The target was magnesium-dependent phosphatase-1 from Chitinophaga.

Target sequence: MEQVILLDIDGVMITAVSWRPVSLQGDEFYAFSPVAQQWLDWLMTQCNAHIILTSNHRSRYSNEAWLQLFRGRCPHVKSVQVMDDYLPPKKGMTRLQELNEWVRLHGDRHRYVIIDDDSSLLSLTEKARPRWVRTMPIMGLDQVAAEKALAVLQAH

Starting nanobody, numbered sequentially along the chain: QVQLQESGGGLVQPGGSLRLSCAASGLIFSVAPASWYRQAPGKERELVATTGAITGATQYADSVKGRFTISRDNAKNTVSLQMNSLKPEDTAVYYCNLPSQEGGVLNNYWGQGTQVTVSS

Every structure and outcome here came from computation, and none was measured in an experiment.

## Mutant 1: p.Thr55Val

With p.Thr55Val in CDR2, predicted affinity rose, and the mutant became the parent. Like threonine, valine lay against target Glu147 and Lys148 and made a backbone hydrogen bond to Glu147. Swapping a hydroxyl for a methyl at nearly constant size may have suited the aliphatic stems of those charged residues.

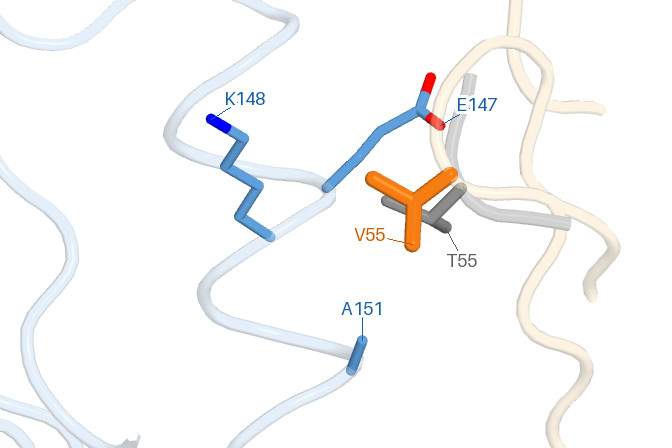
The p.Thr55Val change, with the old side chain gray, the new one orange, and target Glu147, Lys148 and Ala151 blue. The close-ups each come from a single predicted structure, whose polar contacts are dashed; the text counts only contacts that most of the models share.

## Mutant 2: p.Pro33Trp

The CDR1 mutant p.Pro33Trp was predicted to bind far worse and was discarded. Proline had rested against target Trp39 and Trp42, whereas the mutant could not be placed reliably. An indole was probably too bulky for that space.

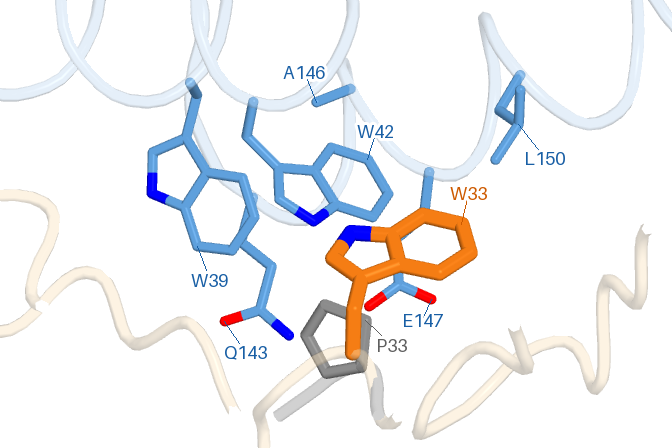
The p.Pro33Trp change overlaid on the parent's pose, near target Trp39 and Trp42.

## Mutant 3: p.Leu106Met

In CDR3, p.Leu106Met outperformed the parent in silico and was kept. Leucine had touched target Gln38 and Trp39, with a backbone hydrogen bond to Gln38. Methionine retained only the packing against Gln38, while binder Ser100 gained a backbone hydrogen bond to that residue. The flexible, unbranched side chain may have let the loop settle more favorably.

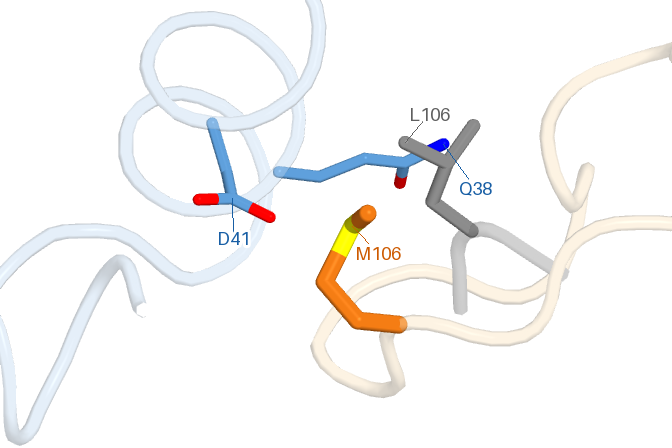
The p.Leu106Met change near target Gln38 and Asp41, with the parent overlaid on the mutant's pose.

## Mutant 4: p.Pro33Ala and p.Val55Thr

Predicted affinity fell when p.Pro33Ala in CDR1 accompanied the CDR2 reversion p.Val55Thr, so neither was kept. Alanine only grazed the target, giving up proline's packing against Trp39 and Trp42. Threonine preserved valine's contacts and added target Ala151. New hydrogen bonds from binder Tyr37 to target Gln46 and binder Gln101 to target Trp39 evidently did not compensate. Either change could have contributed.

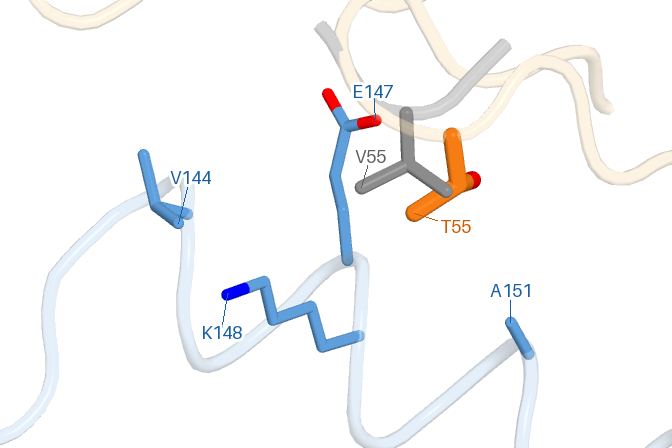
The p.Val55Thr change beside target Val144, Glu147, Lys148 and Ala151.

## Mutant 5: p.Gly104Leu

The CDR3 change p.Gly104Leu greatly underperformed in silico and was dropped. Both residues merely brushed target Pro34 and Gln38. Binder Met106 replaced Ser100 in making a backbone hydrogen bond to Gln38, and also reached target Trp39. These contacts did not explain the loss; perhaps the loop needed glycine's backbone freedom.

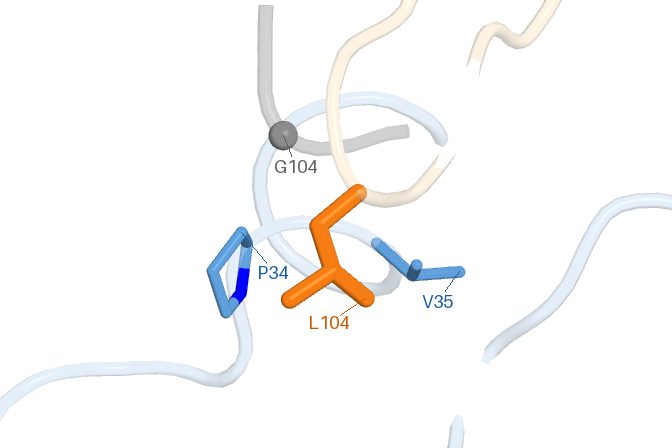
The p.Gly104Leu change near target Pro34 and Val35, with the parent overlaid on the mutant's pose.

## Mutant 6: p.Gln59Leu and p.Met106His

Combining p.Gln59Leu in CDR2 with p.Met106His in CDR3 gave much weaker predicted binding, and the parent stayed. Binder Gln59 had hydrogen-bonded to target Gln154 and the backbone of Gln46, while Met106 lay against target Gln38. Leucine's side chain cannot form such bonds, but with two changes and no dependable pose, the cause remained unresolved.

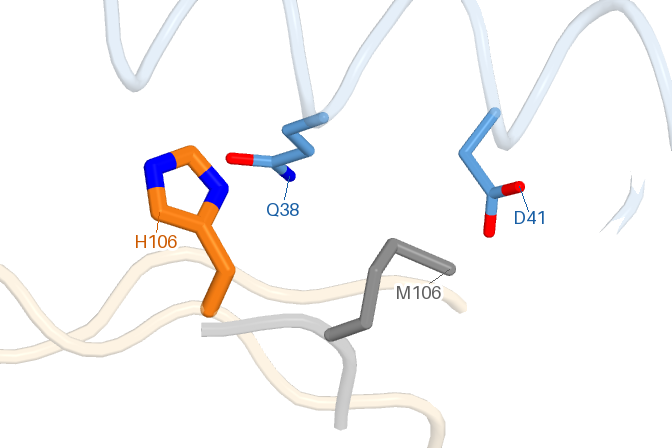
The p.Met106His change overlaid on the parent's pose, near target Gln38 and Asp41.

## Mutant 7: p.Ala53Pro and p.Pro99Glu

A mutant carrying p.Ala53Pro in CDR2 and p.Pro99Glu in CDR3 was predicted to bind far worse and was set aside. In the parent, Ala53 made a backbone hydrogen bond to target Glu147, and Pro99 sat against target Trp39 and Trp42. The mutant's placement was uncertain. Either a constrained CDR2 backbone or a charge beside aromatic rings could have been disruptive.

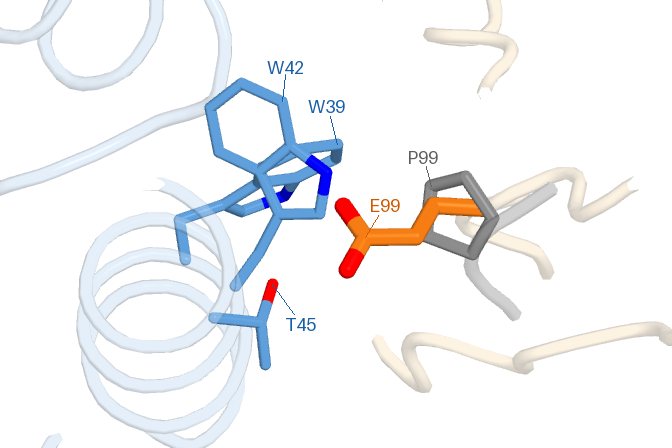
The p.Pro99Glu change overlaid on the parent's pose, near target Trp39, Trp42 and Thr45.

## Mutant 8: p.Val55Ile

Predicted affinity fell sharply with p.Val55Ile in CDR2, so valine remained. Isoleucine showed the same backbone hydrogen bond to target Glu147 and the same packing against Glu147 and Lys148, leaving the result unexplained by contacts. Taken with the threonine comparison, it suggested a nonpolar preference with a strict size limit.

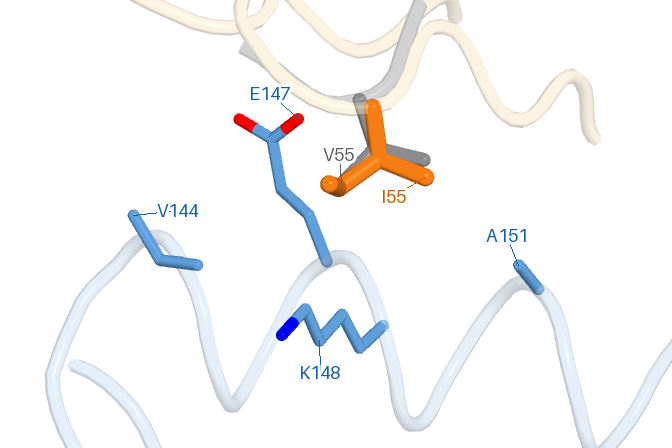
The p.Val55Ile change beside target Val144, Glu147, Lys148 and Ala151.

## Mutant 9: p.Ala53Pro

Alone, p.Ala53Pro in CDR2 underperformed by a wide margin in silico and was rejected. No trustworthy pose emerged. Proline lacks an amide hydrogen and restricts the backbone, so it may have broken alanine's hydrogen bond to target Glu147. This change could therefore have accounted for mutant 7 by itself.

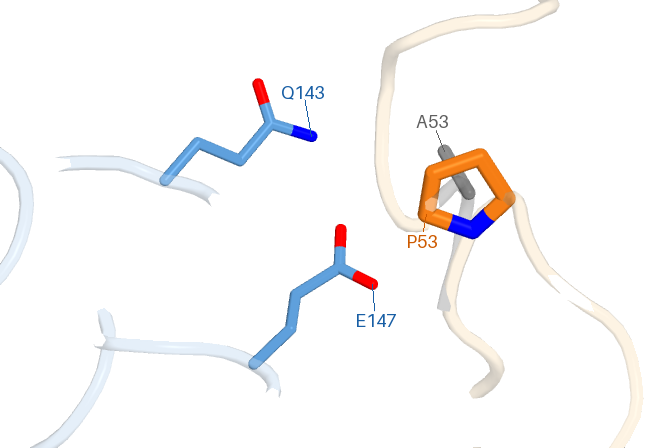
The p.Ala53Pro change overlaid on the parent's pose, near target Gln143 and Glu147.

## Mutant 10: p.Pro33Asp and p.Pro99Glu

With p.Pro33Asp in CDR1 and p.Pro99Glu in CDR3, the nanobody was predicted to bind much more weakly, and both prolines were retained. Each had leaned on target Trp39 and Trp42, and the mutant had no reliable placement. Burying carboxylates on this aromatic patch would probably be costly, although their separate effects were unknown.

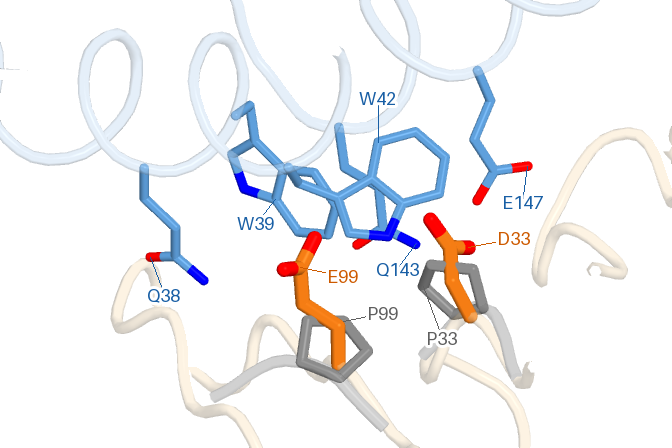
The p.Pro33Asp and p.Pro99Glu changes overlaid on the parent's pose, near target Trp39, Trp42 and Glu147.

## Mutant 11: p.Gly52Leu and p.Val105Ile

The mutant pairing p.Gly52Leu in CDR2 with p.Val105Ile in CDR3 was predicted to bind more tightly and became the parent. Glycine had scarcely reached target Glu147, whereas leucine packed against both Glu147 and Trp42. Binder position 105 went from no consistent contact to a glancing one with target Gln38. Filling space at position 52 was a plausible explanation, but neither change was tested alone.

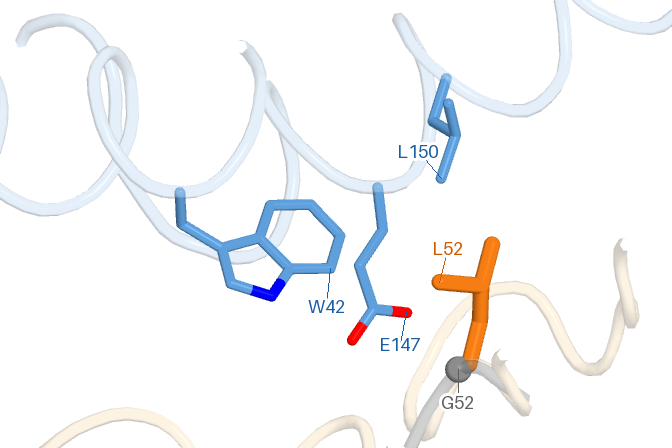
The p.Gly52Leu change beside target Trp42, Glu147 and Leu150.

## Mutant 12: p.Pro33Thr

In CDR1, p.Pro33Thr lowered predicted affinity and was not carried forward. Threonine stayed against target Trp42 and added hydrogen bonds to Gln143 and Glu147, but lost proline's contact with Trp39. The new bonds apparently could not replace the ring's fit or rigidity.

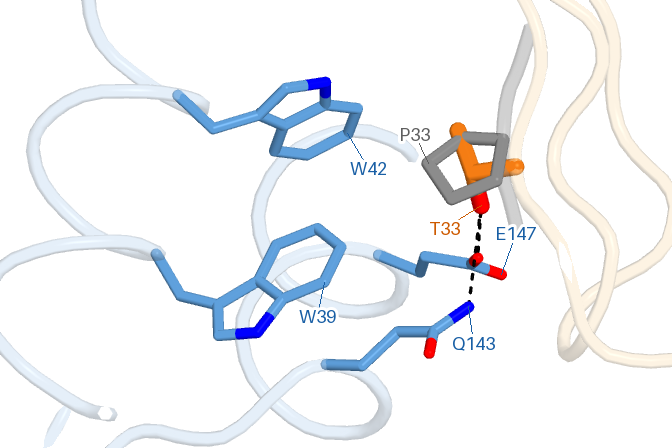
The p.Pro33Thr change among target Trp39, Trp42, Gln143 and Glu147.

## Mutant 13: p.Gln101Met

The CDR3 mutant p.Gln101Met was predicted to bind better and took over as parent. Glutamine had made no persistent contact in the preceding parent, while methionine settled against target Val35 and Trp39. Covering this hydrophobic patch seemingly outweighed the lost contact between binder Pro99 and target Trp39.

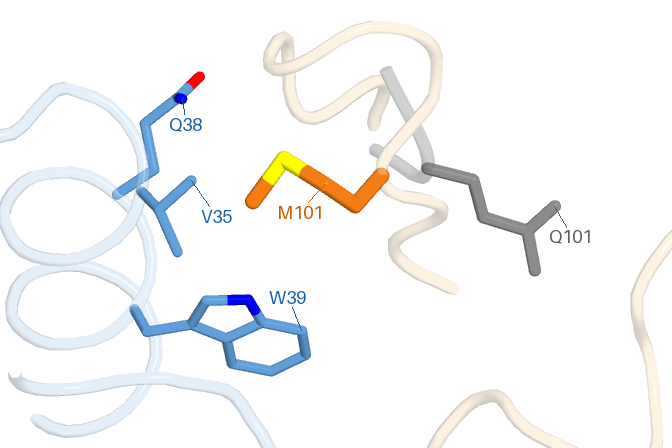
The p.Gln101Met change beside target Val35, Gln38 and Trp39.

## Mutant 14: p.Leu52Ile

Predicted affinity dropped steeply with p.Leu52Ile in CDR2, and leucine stayed. It had nestled against target Trp42, Glu147 and Leu150, whereas the isoleucine mutant could not be positioned with confidence. Since the two are isomers, shape was the likely issue: branching next to the backbone may have crowded the site.

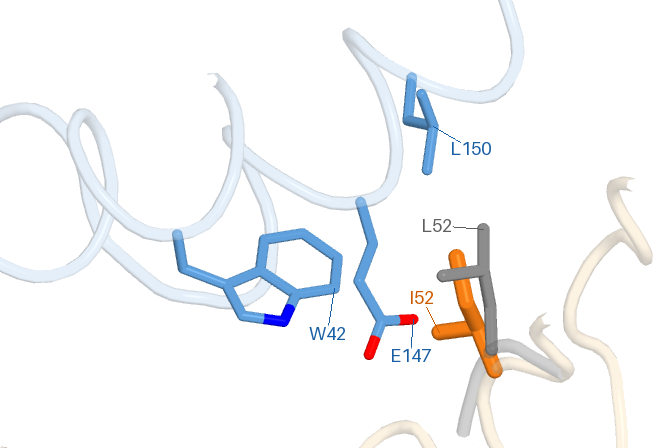
The p.Leu52Ile change overlaid on the parent's pose, near target Trp42, Glu147 and Leu150.

## Mutant 15: p.Met106His

Tested singly, p.Met106His in CDR3 underperformed in silico and was discarded. In this parent, methionine contacted target Gln38, Trp39 and Trp42, with a backbone hydrogen bond to Gln38. The more polar histidine held no stable contact, and binder Met101 also lost target Trp39. This lost packing probably mattered more than the hydrogen bonds gained from binder Ser35 and Ser100 to target Gln46 and Gln38, respectively, or binder Pro99's return to Trp39.

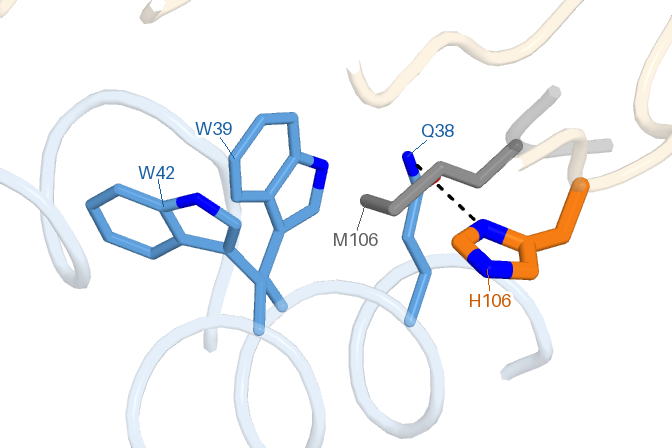
The p.Met106His change beside target Gln38, Trp39 and Trp42.

## Mutant 16: p.Ser35Leu and p.Ala53Phe

Together, p.Ser35Leu in CDR1 and p.Ala53Phe in CDR2 made predicted binding far worse, and neither was adopted. Binder position 35 remained at the fringe of contact, and phenylalanine kept the backbone hydrogen bond to target Glu147 without adding packing. However, target Gln46 lost its packing with binder Thr50 and its hydrogen bonds with binder Gln59. Added bulk at either site may have shifted CDR2.

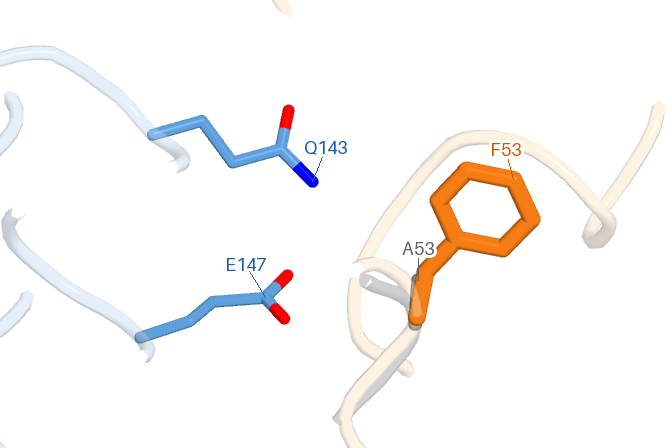
The p.Ala53Phe change beside target Gln143 and Glu147.

## The resulting design and the target's preferences

Mutant 13 was the best overall, with a confidently modelled interface and far better predicted binding than the start. It carried p.Gly52Leu, p.Thr55Val, p.Gln101Met, p.Val105Ile and p.Leu106Met.

Final sequence: QVQLQESGGGLVQPGGSLRLSCAASGLIFSVAPASWYRQAPGKERELVATTLAIVGATQYADSVKGRFTISRDNAKNTVSLQMNSLKPEDTAVYYCNLPSMEGGIMNNYWGQGTQVTVSS

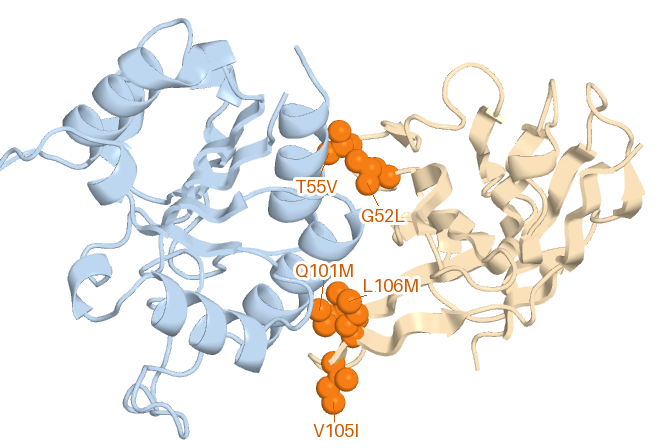
The final complex, with the target pale blue, the binder pale orange, and side chains differing from the start as orange spheres.

The predictions favored nonpolar side chains over the target's helical patch of Val35, Trp39 and Trp42: compact prolines at binder positions 33 and 99, leucine at 52, and flexible methionines at 101 and 106. Along the target helix bearing Glu147, they favored backbone hydrogen bonds from binder residues 53 to 55, with packing from Ile54 and Val55. Polar contacts completed the modelled interface, with binder Thr50 and Gln59 bonding to target Gln46, Gln59 also to target Gln154, and the binder backbone to target Gln38 and Gln143.

The predictions disfavored tryptophan or threonine at binder position 33, proline at 53, leucine in place of Gly104, and histidine at 106. Acidic residues facing the tryptophans also fared poorly, though only tested in combinations. Hydrophobicity appeared to help only when the shape fitted, since even the conservative step to isoleucine at 52 or 55 carried a large predicted cost.